# Fitting a minibinder to a Weissella bacteriocin immunity protein

How can one small protein cover a surface that mixes oily side chains, charged groups and an exposed loop backbone? Burying the oily parts is favorable, but polar groups stripped of water need new partners. This is the problem that a bacteriocin immunity protein from Weissella poses for a 63-residue minibinder.

Target sequence: MFFNKQRRIDRLERAQVLDAVMGLQQVLNEADVINELLLVAQRVATRMERGEDARRWANRLVAYIDFSVFNRTFTLPDGAAPYVAQLREIGKLAGVNGAYRTDYGSAAQF

Starting binder: MEKEIEEAKKLVKEIKKRNKKVKGIEFEILFGNPILFVKFDNGWMLYYADNMESELEKLKKLQ

The two are predicted to dock like this:
């Protein structure tokens, strides 16, 4: 019983992450912005299609975006904000906050 | 926003007290969300606003 509900939740969350990363790609393409987020977004989309953990990958992706913008690796068009927010809502469910890492801004983690 | 800033100040004090190797702390609002970026020699910690109060309580309990 609980496993069936959790499977349904997992599928919904993967679909929501997939929608958000595809939305990010669309916003970047429409703005003629070419940066490593296009590649990272595609890798996360592939992971969602393979059934990987939506919460974990959304959490890592949001941290990557936030750190990359903070560190001035790239900027994002204003239209990206709703998709980053969607990813953040899912990613916070992973329960990871304040972790020490050396790879926040690394595309290689994806 | 004044509430999140006050919570961040408290968290910064506890982080510095418990982590003597901290090289810097920056507070930013990105995409509408307050974030603490805590710098070390080779890495970072990122603290998000929706958990700052909870993270502060965790640090206080470690004593």
């Amino acid at each position: 019983m609980f496993f069936n509900k959790q499977r349904r939740i997992d599928r919904l969350e993967r679909a929501q992450v997939l929608d958000a990363v595809m939305g990010l790609q669309q916003v970047l393409n429409e703005a003629d912005v070419i940066n490593e987020l296009l590649l990272v977004a595609q890798r996360v989309a592939t992971r969602m299609e393979r059934g990987e953990d939506a919460r974990r990958w959304a959490n890592r992706l949001v941290a990557y975006i936030d750190f990359s913008v903070f560190n001035r690796t790239f900027t994002l068009p204003d239209g990206a904000a709703p998709y980053v927010a969607q990813l953040r809502e899912i990613g916070k469910l992973a329960g990871v906050n304040g972790a020490y890492r050396t790879d926040y801004g690394s595309a290689a983690q994806f | 926003m004044e509430k999140e800033i006050e919570e961040a100040k408290k968290l910064v004090k506890e982080i510095k007290k418990r982590n003597k190797k901290v090289k810097g702390i920056e507070f930013e609002i990105l995409f509408g969300n307050p974030i603490l970026f805590v710098k070390f020699d080779n890495g970072w910690m990122l603290y998000y606003a929706d958990n700052m109060e909870s993270e502060l309580e965790k640090l206080k309990k470690l004593q």

All structures and outcomes here are computed, not measured. Each step mutates the incumbent, the best binder so far, and its mutations carry forward only if they improve on it.

## Step 1: E28H, D50E

Problem: Binder Glu28 rests on target Phe70, and binder Asp50 grazes target Lys92. Do E28H and D50E leave the target bound more firmly?

Solution: No, about as firmly, by prediction, so the starting design stays. His28 keeps the ring contact, while Glu50 only skims target Arg88 and Lys92.

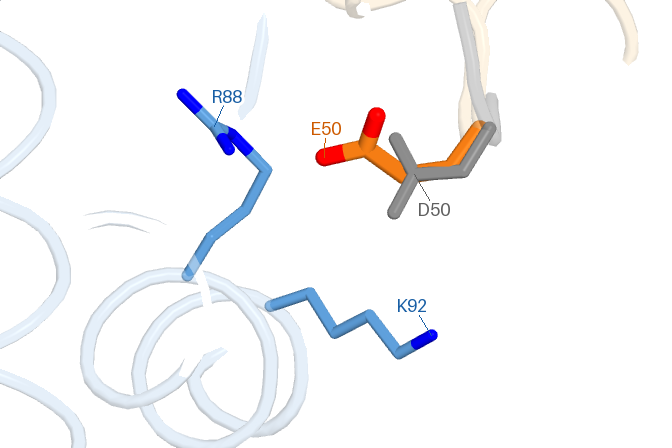
D50E beside target Arg88 and Lys92, with the old side chain gray, the new one orange and target residues blue. Only one of the repeated predictions is pictured each time, with dashes for its possible hydrogen bonds; some don't hold up in repeat predictions, and the text doesn't count them.

## Step 2: N42K, K58I

Problem: Binder Asn42 brushes target Tyr100 and Thr102; binder Lys58 has no lasting contact. Is the N42K, K58I variant a weaker or stronger partner?

Solution: Stronger, the prediction suggests, and it becomes the incumbent. Neither position gains contacts, but the binder's Gly43 backbone now hydrogen-bonds to target Tyr100, so the benefit may be indirect.

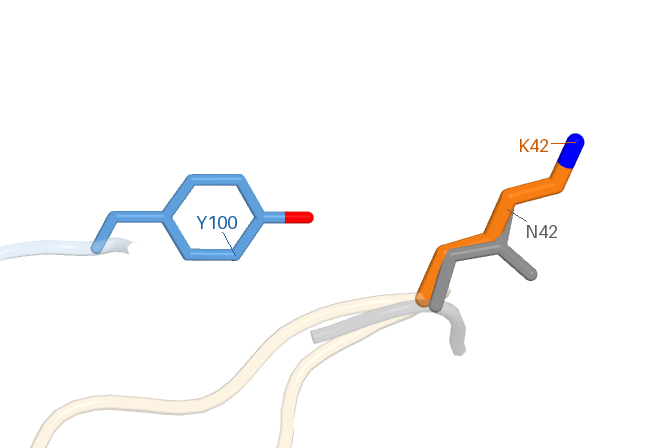
N42K beside target Tyr100.

## Step 3: G24R, N33S, L56I

Problem: Binder Asn33 lies against target Arg88, while binder Gly24 and Leu56 lack steady contacts. After G24R, N33S and L56I, how well does it bind?

Solution: Better than before, as modelled, and all three carry forward. Arg24 grazes target Phe70. Binder Ser33 and the backbones of Leu30 and Phe31 hydrogen-bond to target Arg88, perhaps because the smaller serine leaves it room.

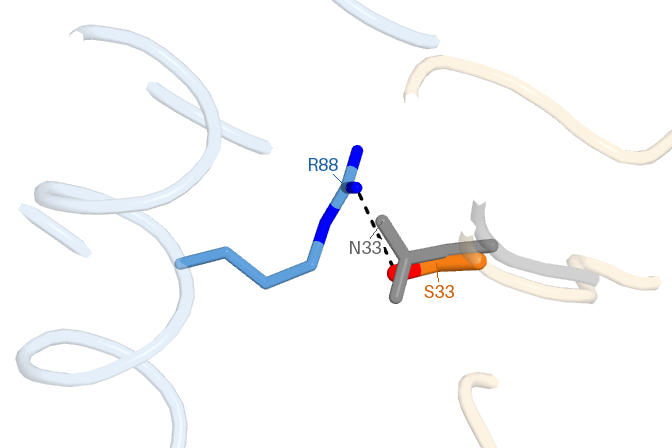
N33S beside target Arg88.

## Step 4: E26I, S33Q, D50Y

Problem: Binder Glu26 touches target Phe70, Ser33 hydrogen-bonds to target Arg88, and Asp50 now forms a salt bridge with target Lys92. Do E26I, S33Q and D50Y improve binding?

Solution: No, predicted binding is worse. Ile26 keeps its contact, but Gln33 loses the hydrogen bond and Tyr50 the salt bridge; either loss could be responsible.

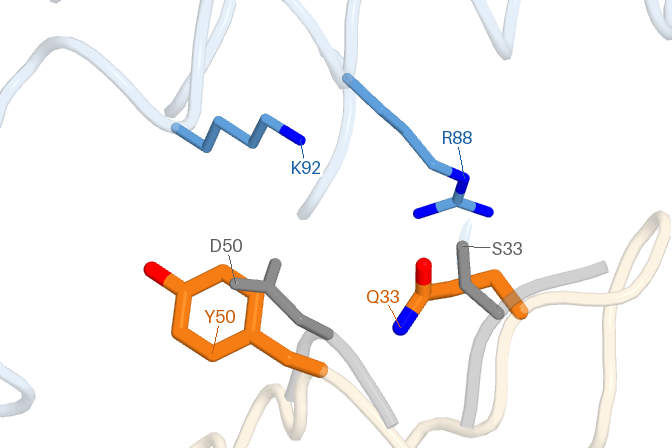
S33Q and D50Y with target Arg88 and Lys92.

## Step 5: I35M, K42F

Problem: Binder Ile35 meets target Asp66, and the binder's Lys42 backbone hydrogen-bonds to target Tyr100. Do I35M and K42F raise binding?

Solution: They don't; computed binding is flat. Met35 takes over isoleucine's contact, while Phe42 lacks the hydrogen bond. New packing elsewhere may compensate.

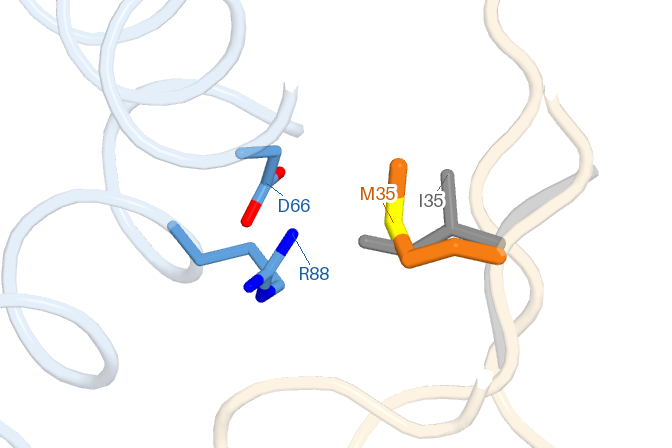
I35M with target Asp66 and Arg88.

## Step 6: E26K, F31D, L46F

Problem: Binder Glu26 touches target Phe70. Binder loop residue Phe31 nestles among target Val69, Leu76, Ala81 and Val84, and binder Leu46 against target Ala63, Phe67 and Tyr104. After E26K, F31D and L46F, is binding more or less avid?

Solution: Far less avid, by prediction. No reliable pose emerges, so contacts cannot explain it. A charge in an oily pocket and crowding at position 46 are both plausible causes.

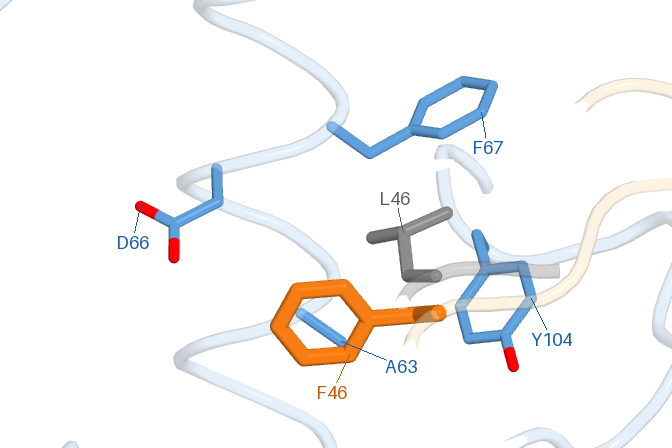
L46F with target Ala63, Asp66, Phe67 and Tyr104.

## Step 7: L46F, Y48L

Problem: On the binder's third strand, Leu46 contacts target Phe67, and Tyr48 hydrogen-bonds to target Asp66. Is the L46F, Y48L variant a weaker or stronger partner?

Solution: Much weaker, the prediction says. Phe46 loses touch with target Phe67, and Leu48, lacking a hydroxyl, leaves target Asp66 for Arg88 and Lys92. Poor fit and the missing bond may both contribute.

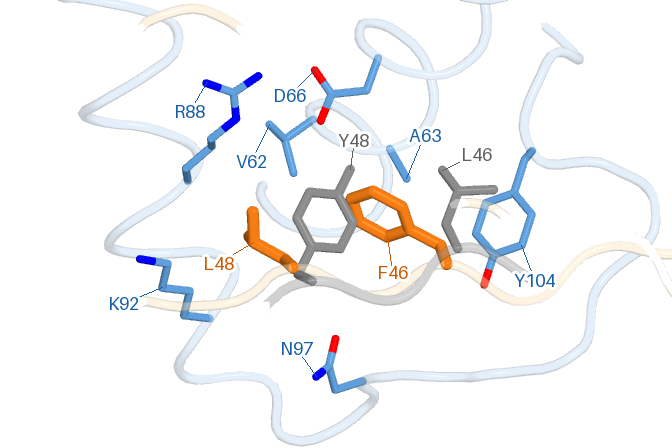
L46F and Y48L among target Val62, Ala63, Asp66, Arg88, Lys92, Asn97 and Tyr104.

## Step 8: L30V, K42E

Problem: Binder Leu30 leans on target Asp66, and the binder's Lys42 backbone bonds to target Tyr100. After L30V and K42E, how well does it bind?

Solution: Less well, as computed. Val30 keeps its contacts and adds target Val69, which binder Phe31 loses. Glu42 lacks the backbone bond, but so did the tolerated Phe42, so the contacts leave the cause unclear.

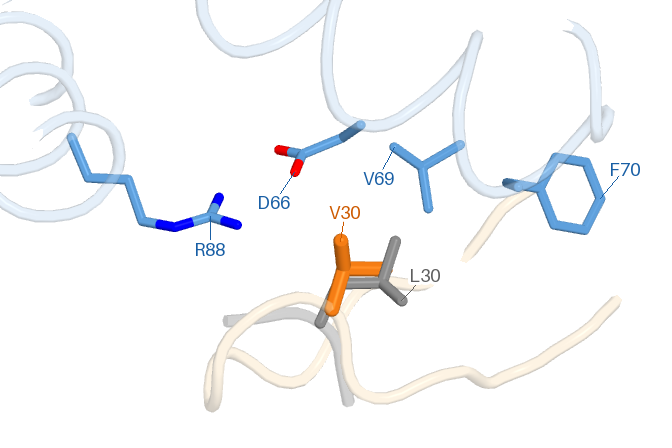
L30V with target Asp66, Val69, Phe70 and Arg88.

## Step 9: F40I, W44D

Problem: The binder's Phe40 backbone bonds to target Tyr100. Binder Trp44 spans target Phe67, Phe70 and Tyr104 and pairs backbones with target Arg101. Do F40I and W44D improve binding?

Solution: No, predicted binding is far worse. The pose shifts, leaving both new residues touching only target Tyr100, Ile40 faintly. Aspartate is probably a poor substitute for a broad ring among aromatics.

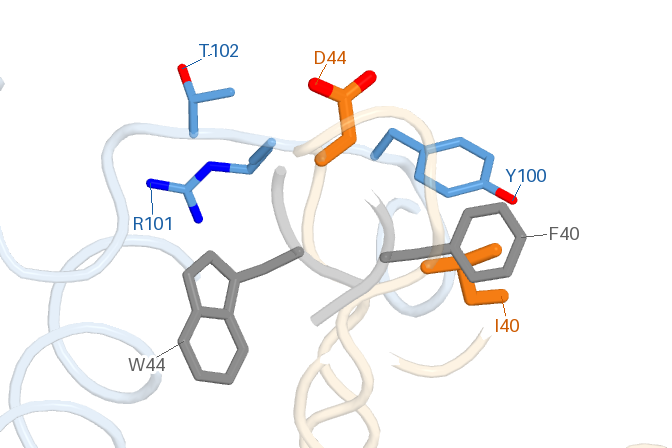
W44D and F40I with target Tyr100, Arg101 and Thr102, the old binder laid onto the new pose.

## Step 10: L30F, F31M, S33D

Problem: Binder Leu30 touches target Asp66, Phe31 fills the oily pocket, and Ser33 bonds to target Arg88. Do L30F, F31M and S33D raise binding?

Solution: They don't; modelled binding is level. Phe30 adds target Phe70 and Asp33 forms a salt bridge with target Arg88, while Met31 retains only target Ala81 and Val84. Gains and losses may cancel.

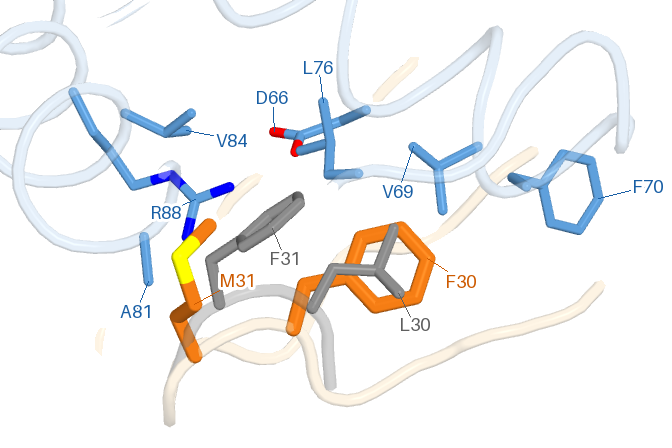
F31M and L30F among target Asp66, Val69, Phe70, Leu76, Ala81, Val84 and Arg88.

## Step 11: L30E, F37M

Problem: Binder Leu30 sits on target Asp66; binder Phe37, on the second strand, covers target Asp66, Phe67 and Phe70. After L30E and F37M, is binding more or less avid?

Solution: Much less avid, the prediction suggests. Glu30 scarcely reaches target Asp66, possibly repelled by its like charge, and Met37 loses target Phe67. Hydrogen bonds to target Arg88 also disappear.

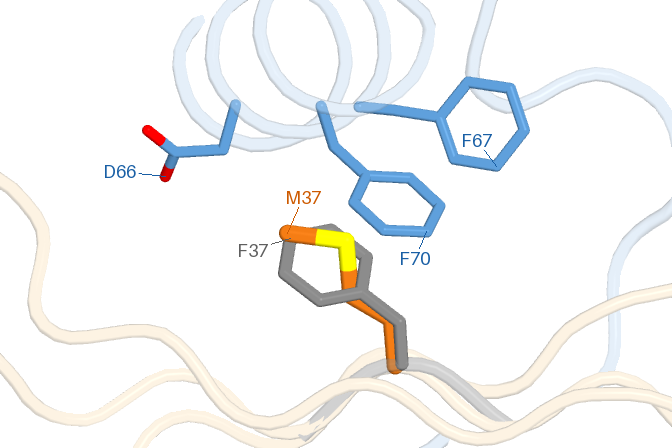
F37M with target Asp66, Phe67 and Phe70.

## Step 12: R24V, E28D, F40Y

Problem: Binder Arg24 grazes target Phe70, Glu28 rests on it, and the Phe40 backbone bonds to target Tyr100. After R24V, E28D and F40Y, is the target bound more or less avidly?

Solution: Apparently neither; computed binding looks unchanged. Val24 and Asp28 make no lasting contact and Tyr40 merely brushes target Tyr100, suggesting that these contacts matter little.

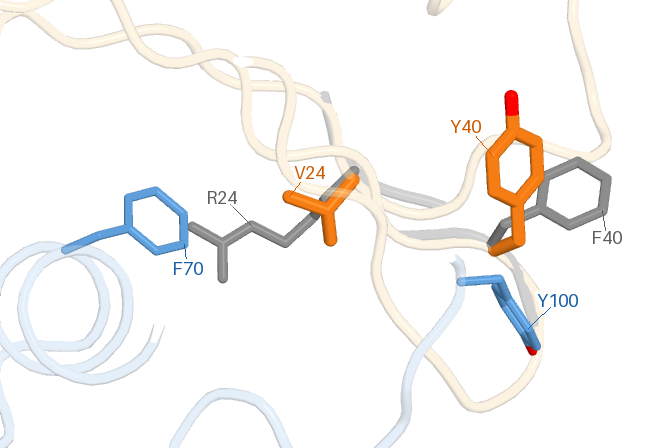
F40Y and R24V with target Phe70 and Tyr100.

## Step 13: G43L, W44M

Problem: The binder's Gly43 backbone bonds to target Tyr100, and Trp44 lies across target Phe67, Phe70 and Tyr104. Do G43L and W44M leave the target bound more firmly?

Solution: No, far less firmly, by prediction. Leu43 touches target Tyr100 and Arg101 without that bond, and Met44 trades target Phe70 for Thr102. Losing either glycine's flexibility or tryptophan's breadth could be costly.

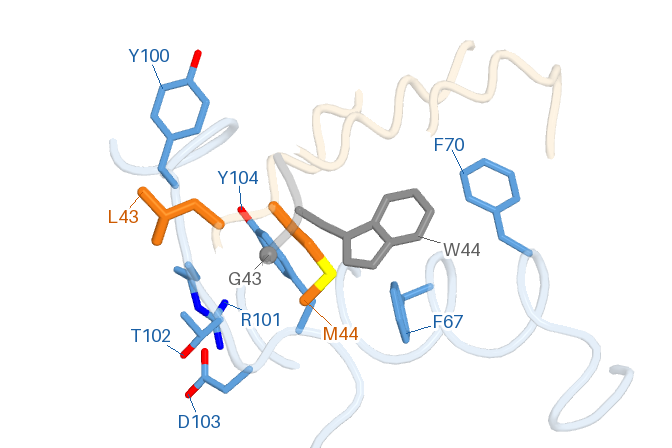
W44M and G43L among target Phe67, Phe70, Tyr100, Arg101, Thr102, Asp103 and Tyr104.

## Step 14: F37Y, D41I

Problem: Binder Phe37 presses on target Asp66, Phe67 and Phe70; binder Asp41 skims target Tyr100. Is the F37Y, D41I variant a weaker or stronger partner?

Solution: Far weaker, as modelled, with no trustworthy pose to show why. The added hydroxyl may bury poorly, though the loop mutation could also be responsible.

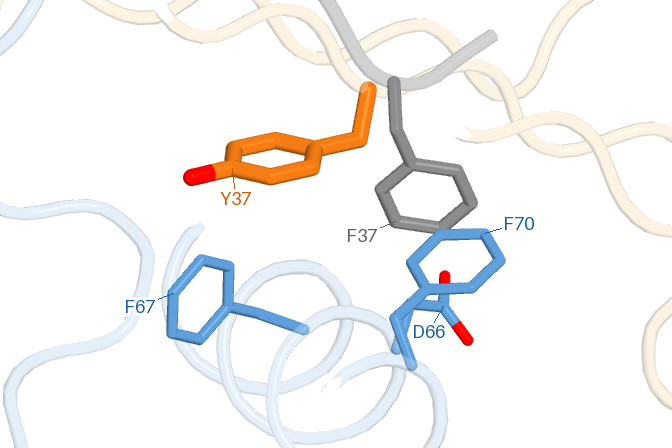
F37Y with target Asp66, Phe67 and Phe70.

## Step 15: E28D, F37Q, D41Y

Problem: Binder Glu28 meets target Phe70, Phe37 covers target Asp66, Phe67 and Phe70, and binder Asp41 brushes target Tyr100. After E28D, F37Q and D41Y, how well does it bind?

Solution: Much less well, the prediction says. Asp28 and Tyr41 preserve the old contacts. Gln37 hydrogen-bonds to target Asn71 but abandons target Asp66 and Phe67, probably a poor exchange.

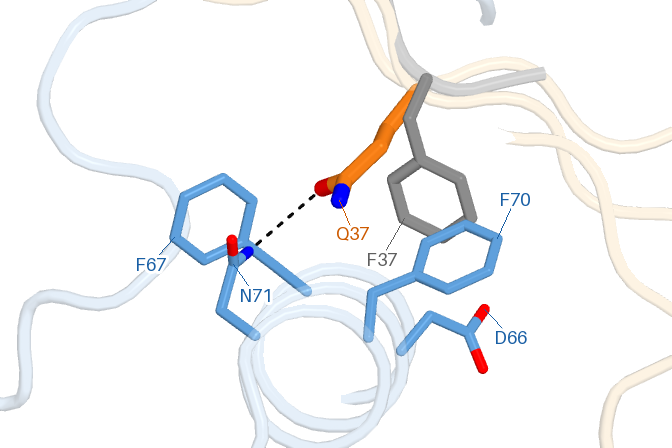
F37Q with target Asp66, Phe67, Phe70 and Asn71.

## Step 16: I35P, W44F, L46I

Problem: Binder Ile35 touches target Asp66, while binder Trp44 and Leu46 share the target's aromatic patch. Do I35P, W44F and L46I improve binding?

Solution: No, computed binding falls sharply. Ile46 keeps leucine's contacts, but Phe44 loses target Phe70, which Pro35 now touches. Proline may distort the second strand, and the smaller ring may cover too little.

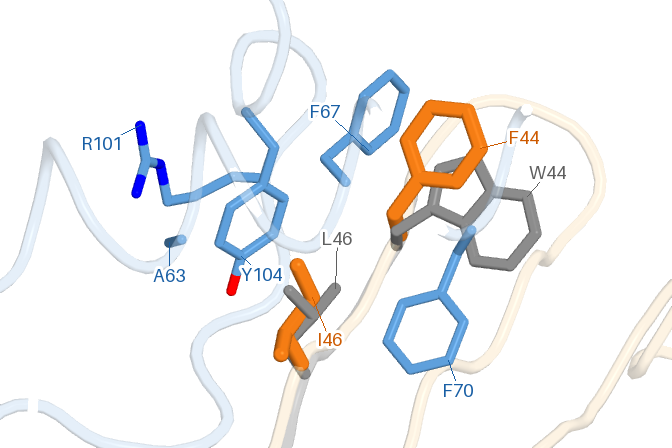
L46I and W44F with target Ala63, Phe67, Phe70, Arg101 and Tyr104.

## Step 17: F27L, L46I, S54E

Problem: Binder Leu46 contacts target Ala63, Phe67 and Tyr104; binder Phe27 and Ser54 have no steady target partner. Do F27L, L46I and S54E raise binding?

Solution: They do, by prediction, giving a new incumbent. Ile46 gives up only target Ala63, while Leu27 and Glu54 stay off the interface. Binder Tyr48 gains a hydrogen bond to the target's Val62 backbone, so subtle repositioning may help, though no single mutation can be credited.

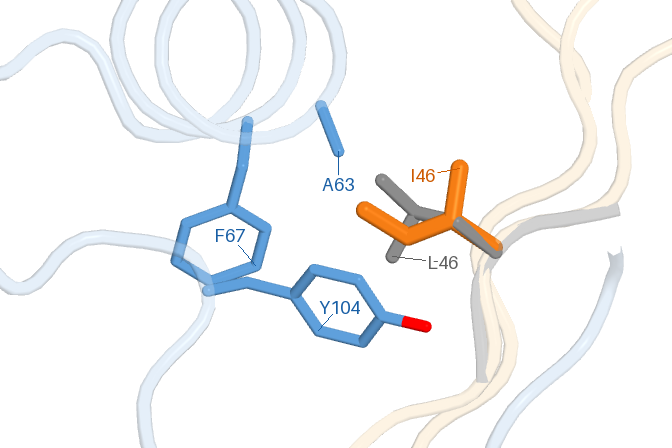
L46I with target Ala63, Phe67 and Tyr104.

## Step 18: F37I, Y47T, Y48H

Problem: Binder Phe37 covers target Asp66, Phe67 and Phe70. Binder Tyr47 rests on target Gly98, and Tyr48 bonds to target Val62 and Asp66. After F37I, Y47T and Y48H, is binding more or less avid?

Solution: Far less avid, as modelled. Ile37 retains only target Phe70, Thr47 moves to target Asn97, and His48 loses both bonds. The smaller side chains probably fall short of their partners.

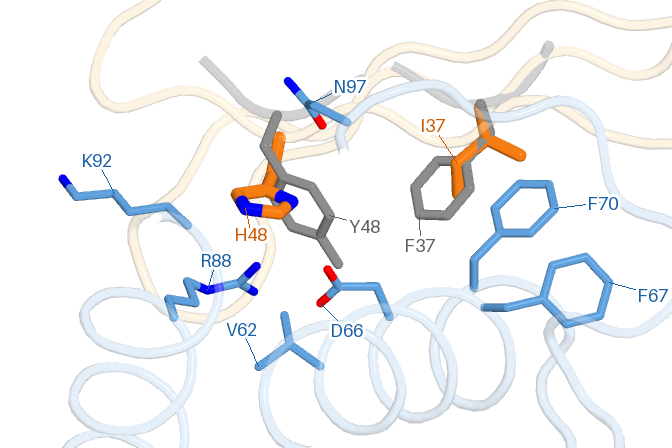
Y48H and F37I among target Val62, Asp66, Phe67, Phe70, Arg88, Lys92 and Asn97.

## The resulting design

The best design comes from step 17. It carries G24R, F27L, N33S, N42K, L46I, S54E, L56I and K58I, and is predicted to bind far better than the start.

Final binder: MEKEIEEAKKLVKEIKKRNKKVKRIELEILFGSPILFVKFDKGWMIYYADNMEEEIEILKKLQ

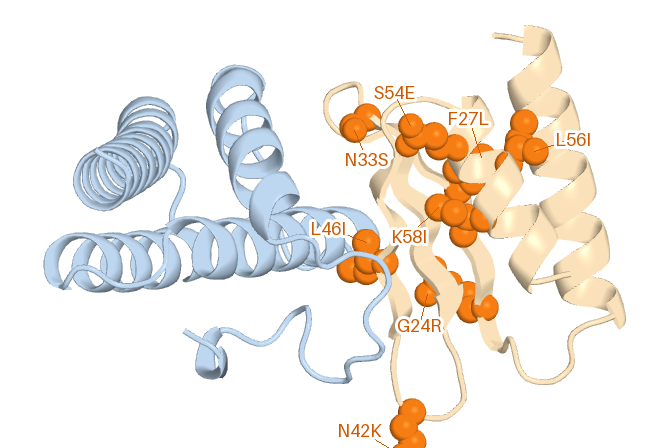
The final complex, with the target pale blue, the binder pale orange and side chains that differ from the start as orange spheres.

## What does this target want from a binder?

The predictions favor binder Phe37 and Trp44 over the target's aromatic patch of Phe67, Phe70 and Tyr104, and binder Tyr48 offering its hydroxyl to target Asp66. Every variant replacing one of these three fares far worse, although each carries other mutations too. Binder position 46 suits leucine or isoleucine, and the backbones at 44 and 46 pair with target Arg101 and Gly98.

They also favor a hydrophobic residue at binder position 31, a small hydrogen-bonding one at 33 facing target Arg88, and binder Asp50 opposite target Lys92. Binder positions 24, 28 and 40 look more forgiving.

The changes to avoid, on the same computed evidence, are acids at binder positions 30, 31 and 44, proline at 35, phenylalanine at 46, and even conservative-looking swaps of the rings at 37, 44 and 48.